A phenylalanine at the end of a helix, followed directly by a glycine, marks the site described here. It belongs to the target, an antitoxin Xre/MbcA/ParS-like toxin-binding domain-containing protein from Cytophagales, and the sequence shown may be one domain of that protein. All structures and binding outcomes below were computed rather than measured.

Target sequence: MVEEPEMIYKRLRPRVSSYTILAFEALEGVPATIFDDVVGLFGHHDYLAEVVELNPKTIRKYQVQQIKFSPAKSELMLKLVALYRKGVDTFGQRESFLNWLSKPAFGIDSRIPLHLIKTSDGIDLISEELDRIQHGDTA

Starting minibinder, 82 residues: MSKKLKELYAELKRLVKLLKKQGKNLKKAERKLEKARAEGAPEEEIARLEYRVEPSRSAFNGYAKNIAEQIEEIRAVAAAES

This is the structural model for those sequences.
């Protein structure tokens, strides 16, 4: 049974409800089960494994053994959860946001936004572009 | 009115506000593109302005769809409670 993306986000929202909460959750580390949750939000299972720099077998082992991701990997996962909400709020629809992520974005030097999620600063660039789209910033 | 219906109507009101915001964004982007085309702006400027129109249109359409779905949910719940 596949959990719907909005239910996934609702479960995770408390961990990303502010910058401070997200930062402290990341420092403590999140259980590797968050990987499946982020895949449920975004898809791209194999690419997300590259983002956390672990092969799928190792990720499965972490989940079975209840191992937490490192603070850096935890931060990436949590920031993607927050990014998901911002993207869906910007476009109103998950599919529209995901489609935008996969195509060149002129506002980020014509890069494909999905290619930027391997770093915390890359996720911030996507978030800033979503802000510009959502608020109609033309500066 | 039931608590559930009150919550659904509150969400509809929120969605309408967001649709109006996205409509303003879209209209602004379309006017800028239309003006630039009429003035014979460089190809690169036209591409930049087209980029702003497409995400804004997608956002407007997304919220229009959300509103339609919210109205159907309200109708279904209201019928079930009558």
């Amino acid at each position: 049974m596949v959990e719907e993306p909005e239910m996934i986000y609702k479960r995770l929202r408390p961990r990303v409800s502010s910058y401070t909460i997200l930062a402290f959750e990341a420092l403590e580390g999140v259980p590797a089960t968050i990987f499946d949750d982020v895949v449920g939000l975004f898809g791209h299972h194999d690419y997300l494994a590259e983002v956390v720099e672990l092969n799928p077998k190792t990720i499965r082992k972490y989940q079975v053994q209840q191992i937490k991701f490192s603070p850096a990997k935890s931060e990436l996962m949590l920031k993607l959860v927050a990014l998901y909400r911002k993207g869906v709020d910007t476009f109103g629809q998950r599919e529209s946001f995901l489609n935008w992520l996969s195509k060149p974005a002129f506002g980020i030097d014509s890069r494909i936004p999905l290619h930027l999620i391997k770093t915390s600063d890359g996720i911030d660039l996507i978030s800033e572009e979503l802000d510009r789209i959502q608020h109609g910033d033309t500066a | 009115m039931s608590k559930k219906l009150k919550e659904l109507y509150a969400e509809l009101k929120r969605l309408v506000k967001l649709l109006k915001k996205q409509g303003k964004n879209l209209k602004k982007a379309e006017r800028k593109l239309e003006k630039a085309r009429a003035e014979g702006a460089p190809e690169e400027e036209i591409a930049r302005l087209e980029y702003r129109v497409e995400p804004s249109r997608s956002a407007f359409n997304g919220y229009a769809k959300n509103i339609a779905e919210q109205i159907e949910e309200i109708r279904a719940v209201a019928a079930a409670e009558s």

The binder initially met the target with two helices. Helix 1 reached target Gln134, His135 and Gly136. Helix 2 ran from target Phe106 and Glu129, across Ile133 and Phe91, to Gly92 and Gln93. Every change was made in the binder, and each mutant was built on and compared with the incumbent, the best design up to that point.

## Lys21Asn

Computationally, the binder carrying Lys21Asn bound less favorably than the starting design, which remained the incumbent. Lys21, in helix 1, had rested against target His135, whereas asparagine found no lasting partner. The shorter side chain probably could not span the gap.

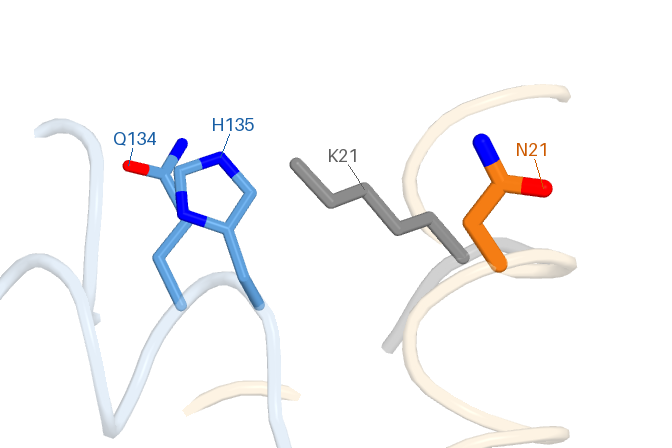
Lys21Asn near target Gln134 and His135, with the old side chain gray, the new one orange and target residues blue. Here and below, any dashes link polar atoms that lie close in one sampled model; the text goes by what most predictions agree on, which may be fewer bonds.

## Lys13Glu + Leu49Ala + Tyr51Ser

Mutant Lys13Glu + Leu49Ala + Tyr51Ser showed enhanced predicted binding and became the incumbent. Positions 13 and 49 had no steady target contact before or after. In helix 2, Tyr51 had packed against target Ala105 and Phe106 and hydrogen-bonded to Glu129; serine kept only Phe106. Binder Pro55 also lost contact with target Phe91. These losses did not explain the gain, and no single change could be credited.

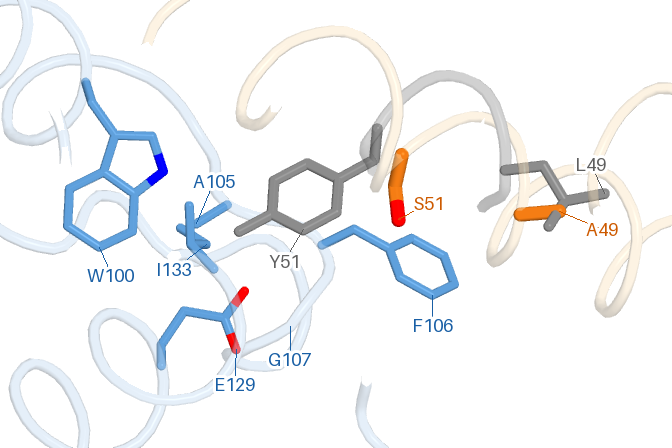
Tyr51Ser and Leu49Ala, with target Ala105, Phe106 and Glu129.

## Ala59Met

Modelling placed Ala59Met far below the incumbent. Ala59, in helix 2, had lain against target Phe91, and with methionine no reliable complex was predicted. The helix probably approached the target too closely here to admit a long side chain.

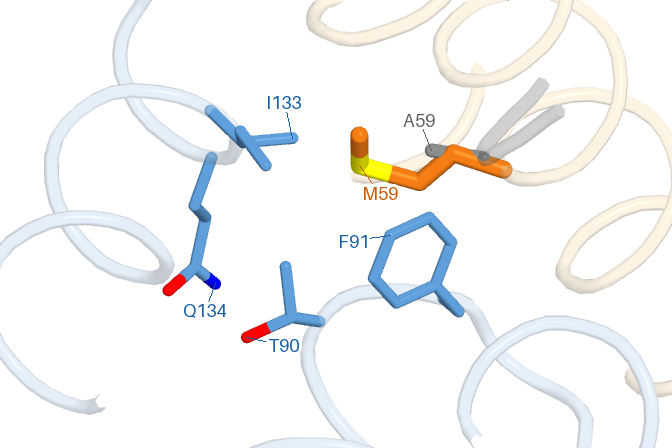
Ala59Met beside target Thr90, Phe91, Ile133 and Gln134.

## Tyr63Glu

The binder carrying Tyr63Glu was computed to bind much less favorably than the incumbent, with no well-defined binding mode. Tyr63, in helix 2, had hydrogen-bonded to the backbone of target Asp89 and covered Phe91 and Gly92. Glutamate offered less nonpolar surface and may have been repelled by Asp89.

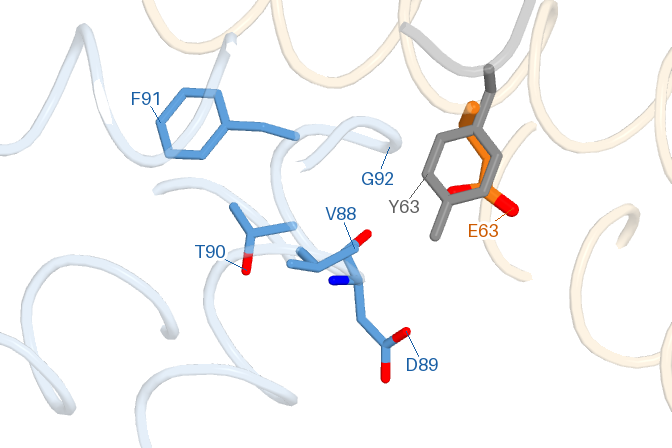
Tyr63Glu with target Asp89, Phe91 and Gly92.

## Glu69Val

Mutant Glu69Val preserved predicted binding and was not retained. Glu69, in helix 2, had only grazed target Gln93, and valine made no persistent contact, although the backbone of binder Gly62 gained a hydrogen bond to Gln93. Position 69 appeared too peripheral to matter much.

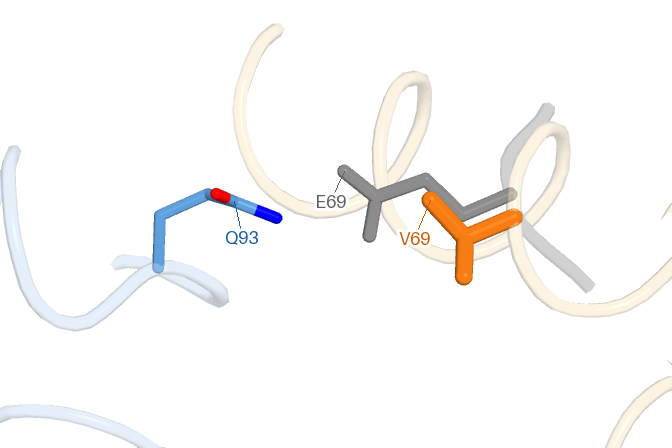
Glu69Val near target Gln93.

## Pro55Tyr

The prediction for Pro55Tyr fell below that for the incumbent. Pro55, in helix 2, had packed against target Ile133; tyrosine kept this contact and also reached Trp100. The added contact did not account for the decline, but the large ring, or the loss of proline's backbone constraint, may have altered how the helix sat.

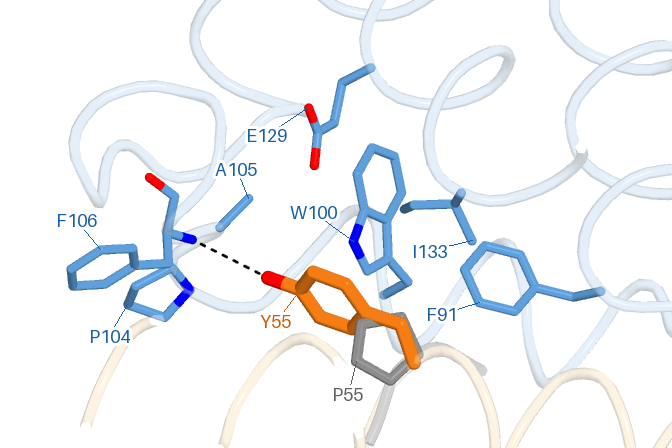
Pro55Tyr among target Phe91, Trp100, Phe106 and Ile133.

## Lys21Glu + Tyr63Asn + Asn66His

Computationally, Lys21Glu + Tyr63Asn + Asn66His bound less favorably than the incumbent. Lys21, which in the incumbent bonded to the backbone of target Gln134, gave way to a glutamate bonded to His135. Asn63 hydrogen-bonded to the backbone of target Asp89 and Thr90 but lacked tyrosine's packing on Phe91 and Gly92. His66 kept asparagine's bond to the target Gly92 backbone and lost that to Gln93.

Elsewhere, binder Arg14 gained a salt bridge to target Asp89, while binder Asn25 lost its bond to target Gln134. Reduced nonpolar contact may have outweighed the new polar bonds, but the three changes could not be separated.

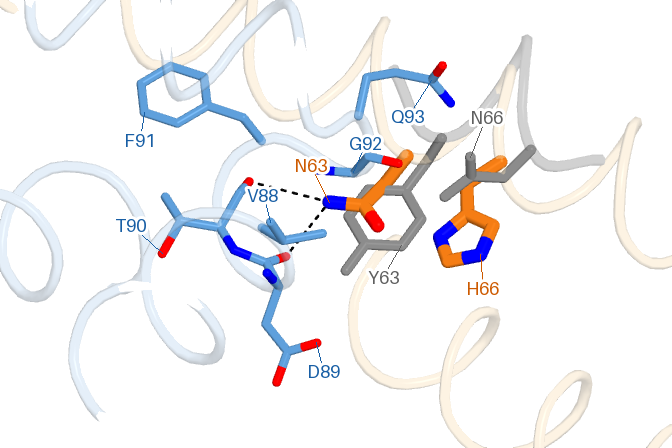
Tyr63Asn and Asn66His along target Asp89 to Gln93.

## Gly62Arg

Mutant Gly62Arg had greatly diminished predicted binding and could not be placed on the target with confidence. Gly62, in helix 2, had lightly touched target Phe91, Gly92 and Gln93. Having no side chain probably let the helix pass close to this turn, leaving little room for arginine.

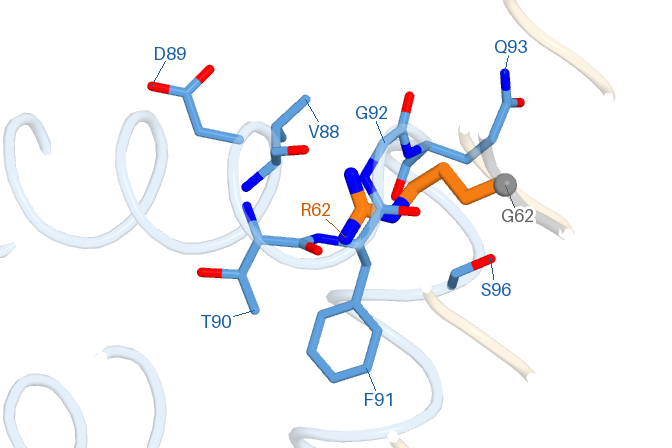
Gly62Arg laid onto the earlier design's pose, with target Phe91, Gly92 and Gln93.

## Gln22Glu

Modelling put Gln22Glu far below the incumbent and yielded no dependable complex. Gln22, in helix 1, had hydrogen-bonded to the backbone of target Gln134. Glutamate has nearly the same shape but cannot donate a hydrogen bond, so it probably set a negative charge against backbone carbonyl oxygens.

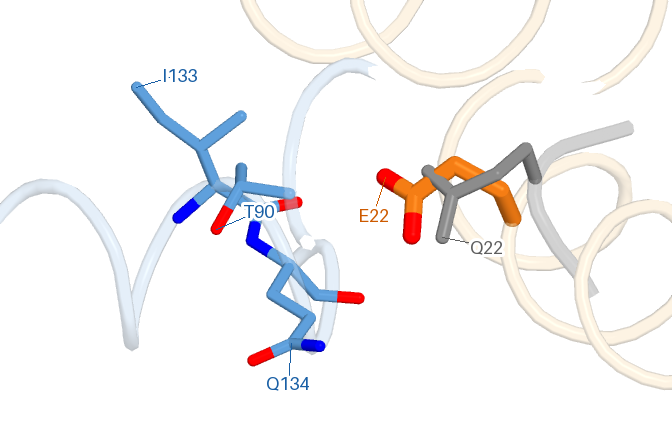
Gln22Glu laid onto the earlier design's pose, with target Thr90, Ile133 and Gln134.

## Lys21Ile + Ser51Val + Gly62Ala

The binder carrying Lys21Ile + Ser51Val + Gly62Ala was predicted to bind far less favorably than the incumbent, and its placement was uncertain. Isoleucine could not reproduce lysine's bond to the target Gln134 backbone, valine put a branched group beside target Phe106, and alanine added a methyl near target Gly92. Crowding at position 62 would agree with Gly62Arg, but no change was isolated.

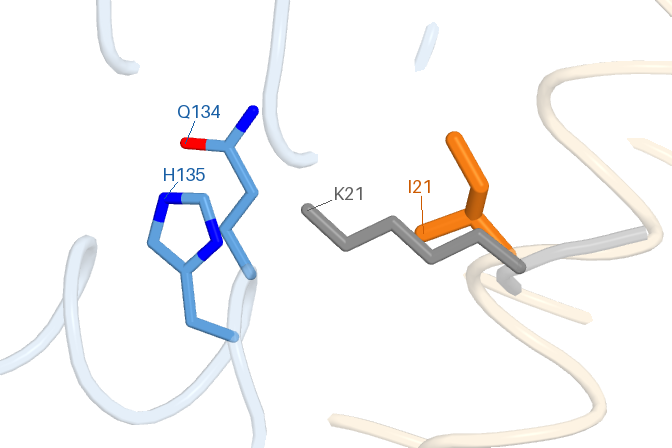
Lys21Ile near target Gln134 and His135.

## Tyr63Met

Mutant Tyr63Met enhanced predicted binding and became the incumbent. Methionine packed against target Asp89 and Gly92, giving up tyrosine's hydrogen bond and Phe91 contact. In binder helix 1, Leu18 now touched target Asp89, and Arg14 formed a salt bridge with it despite nearing target Arg85. Binder Asn25 and Asn66 lost hydrogen bonds, and Ser58 left target Phe91. A slimmer, flexible, uncharged side chain may have let helix 1 settle toward Asp89.

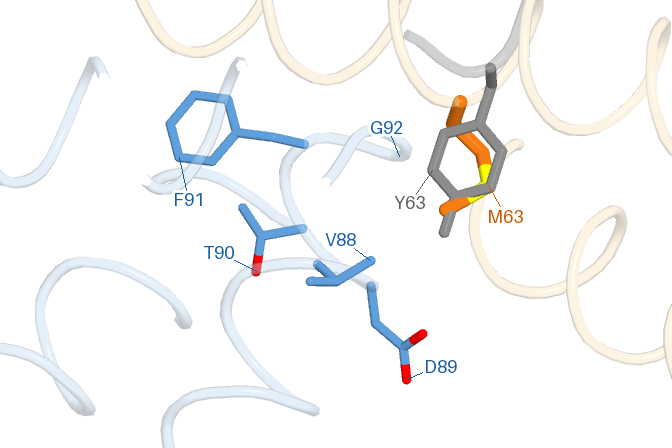
Tyr63Met with target Asp89, Phe91 and Gly92.

## Ser51Tyr

The prediction for Ser51Tyr was about level with the incumbent, which was kept. The restored tyrosine touched target Phe106, as serine had, without recovering its original bond to Glu129. Binder Glu69 gained a hydrogen bond to target Gln93, and binder Lys21 left target His135. In this background, a larger ring-bearing residue brought no clear advantage.

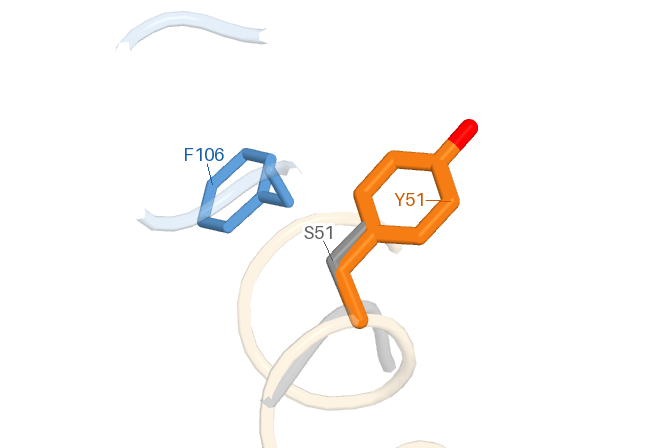
Ser51Tyr against target Phe106.

## Leu18Trp + Arg48Gln + Ser51Met

Computationally, Leu18Trp + Arg48Gln + Ser51Met bound much less favorably than the incumbent. Position 18 exchanged target Asp89 for Gln134. Gln48 stayed on target Phe106, while Met51 spread from there to Pro104, Ala105 and Ser110. The binder shifted, gaining contacts elsewhere but losing the bonds from Arg14 and Gln22 to target Asp89. Bulky tryptophan may have displaced helix 1, although the other changes could also have contributed.

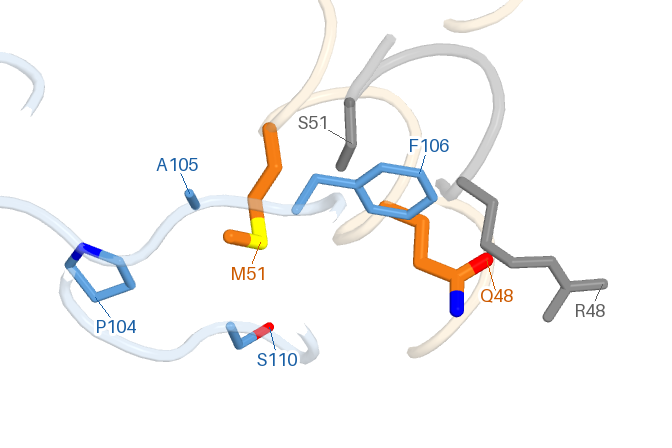
Ser51Met and Arg48Gln with target Pro104, Ala105, Phe106 and Ser110.

## Ala59Leu

Mutant Ala59Leu sharply diminished predicted binding, leaving no credible arrangement of the complex. Ala59 had fitted against target Thr90 and Phe91. Leucine, like methionine earlier, was nonpolar but larger, which suggested that size was the constraint.

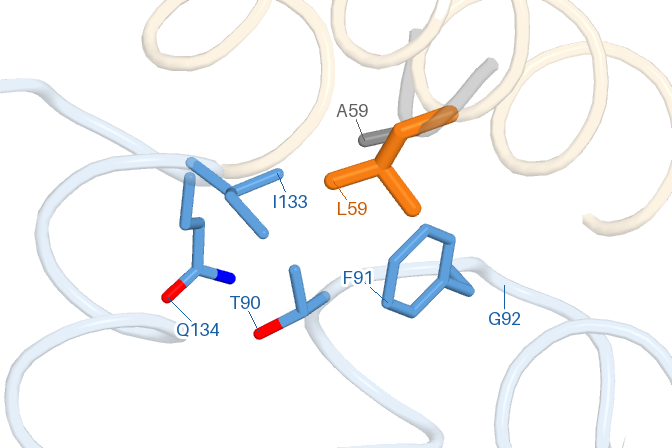
Ala59Leu laid onto the earlier design's pose, beside target Thr90 and Phe91.

## Ser51His

Modelling placed Ser51His above the incumbent, which it replaced. Histidine packed against target Phe106, as serine had, and binder Lys21 lost its contact with target His135. The compact polar ring may have suited Phe106 better than either serine or the larger tyrosine, but the contacts alone did not explain the gain.

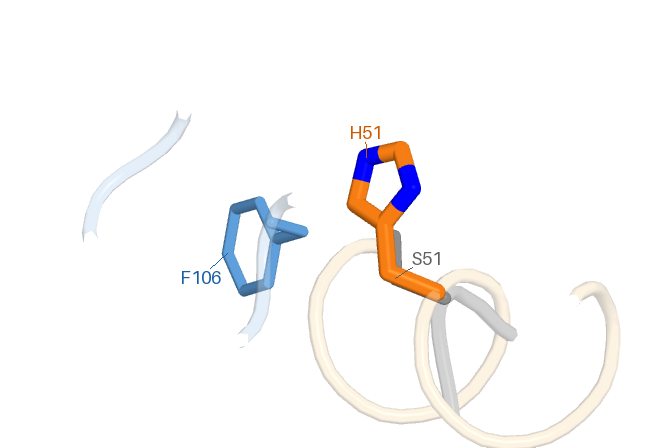
Ser51His against target Phe106.

## Ala59Leu with His51

The binder carrying Ala59Leu, now alongside His51, was computed to bind far less favorably than the incumbent. Alanine had again nestled against target Thr90 and Phe91, and leucine again gave no reliable complex. The change at position 51 had apparently opened no extra room here.

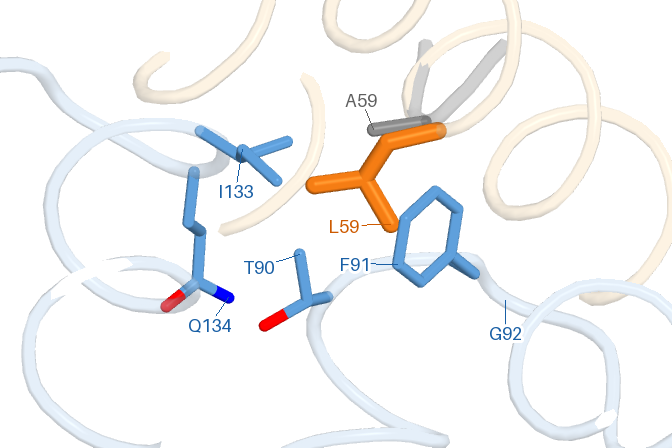
Ala59Leu laid onto the earlier design's pose, with target Thr90, Phe91 and Ile133.

## Gln22Tyr

Mutant Gln22Tyr diminished predicted binding. In the incumbent, Gln22 hydrogen-bonded to the backbone of target Asp89 and Thr90 and lay against Gln134. Tyrosine kept the Thr90 bond and Gln134 contact, but binder Gln22's bond to Asp89 was gone, as were the Asp89 contacts of binder Arg14 and Leu18. Binder Lys21 and Asn25 instead bonded to the target Gln134 backbone. The ring probably eased helix 1 away from Asp89.

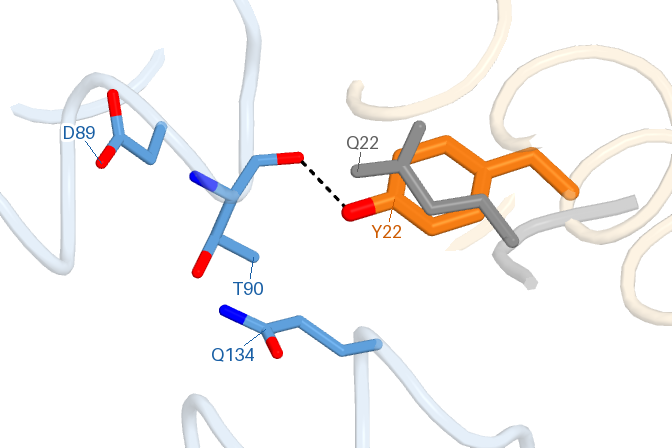
Gln22Tyr with target Asp89, Thr90 and Gln134.

## Glu44Arg

The prediction for Glu44Arg was level with the incumbent, and the change was not adopted. Neither side chain at this helix 2 position made steady contact with the target, which probably explained why reversing the charge mattered so little.

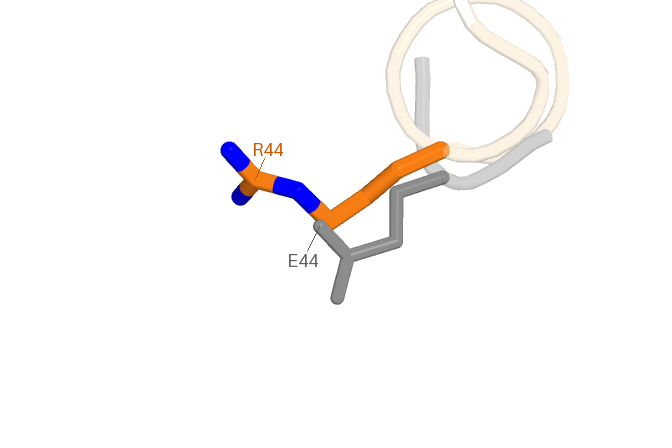
Glu44Arg, with no target residue close enough to be drawn.

## Arg52Gly

Computationally, the binder carrying Arg52Gly bound far less favorably than the incumbent. Arg52, in helix 2, had formed a salt bridge with target Glu129 despite lying near Arg132. Glycine made no lasting contact, and binder Ser56 lost its hydrogen bond to the target Ile133 backbone. The missing charge pair and glycine's tendency to loosen helices may both have contributed.

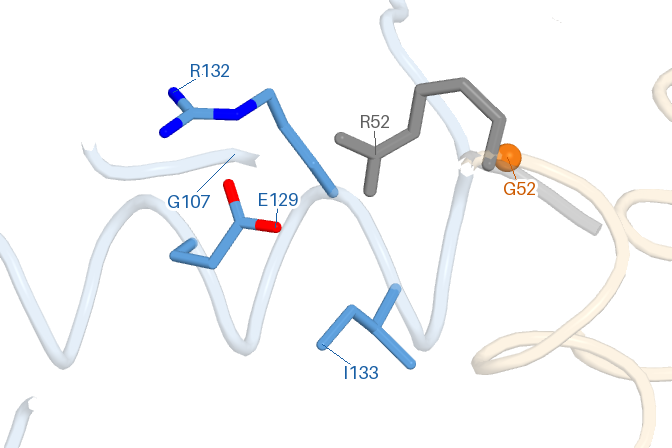
Arg52Gly with target Glu129, Arg132 and Ile133.

## Final design and preferences of the target

The best design carried Lys13Glu + Leu49Ala + Tyr51His + Tyr63Met. It was predicted to bind far better than the starting design, with a confidently modelled interface.

Final sequence: MSKKLKELYAELERLVKLLKKQGKNLKKAERKLEKARAEGAPEEEIARAEHRVEPSRSAFNGMAKNIAEQIEEIRAVAAAES

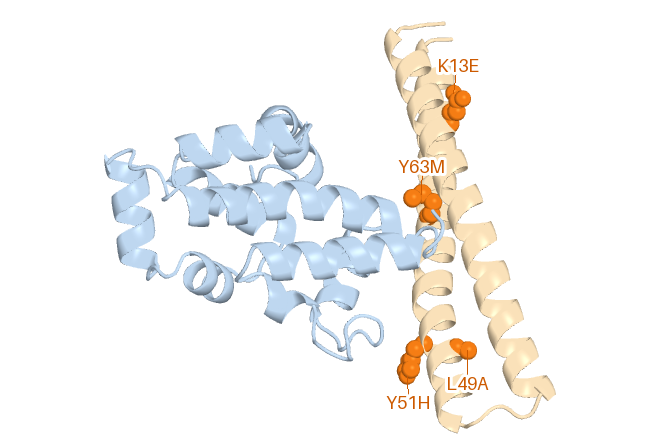
The final complex, with the target pale blue, the binder pale orange and side chains that differ from the start as orange spheres.

Along binder helix 2, the predictions favored small residues at the center: Ala59 against target Thr90 and Phe91, and Gly62 beside Gln93. Around these, they favored compact Pro55 on target Ile133, flexible, nonpolar Met63 over Asp89 and Gly92, a histidine ring at position 51 against Phe106, and positively charged Arg52 opposite Glu129.

In helix 1, they favored a neutral hydrogen-bond donor, Gln22, facing the backbone of target Asp89 and Thr90. Binder Arg14 and Leu18 also engaged Asp89, and binder Asn25, Ser56 and Asn66 bonded to the target backbone, although none was changed alone. The changes at positions 44 and 69 made little difference.

The predictions disfavored added bulk at binder positions 22, 55, 59 and 62, negative charge at 22 and 63, asparagine in place of Lys21, and removal of the Arg52 side chain. Overall, they favored a close fit around target Phe91 over larger side chains that reached more of the target.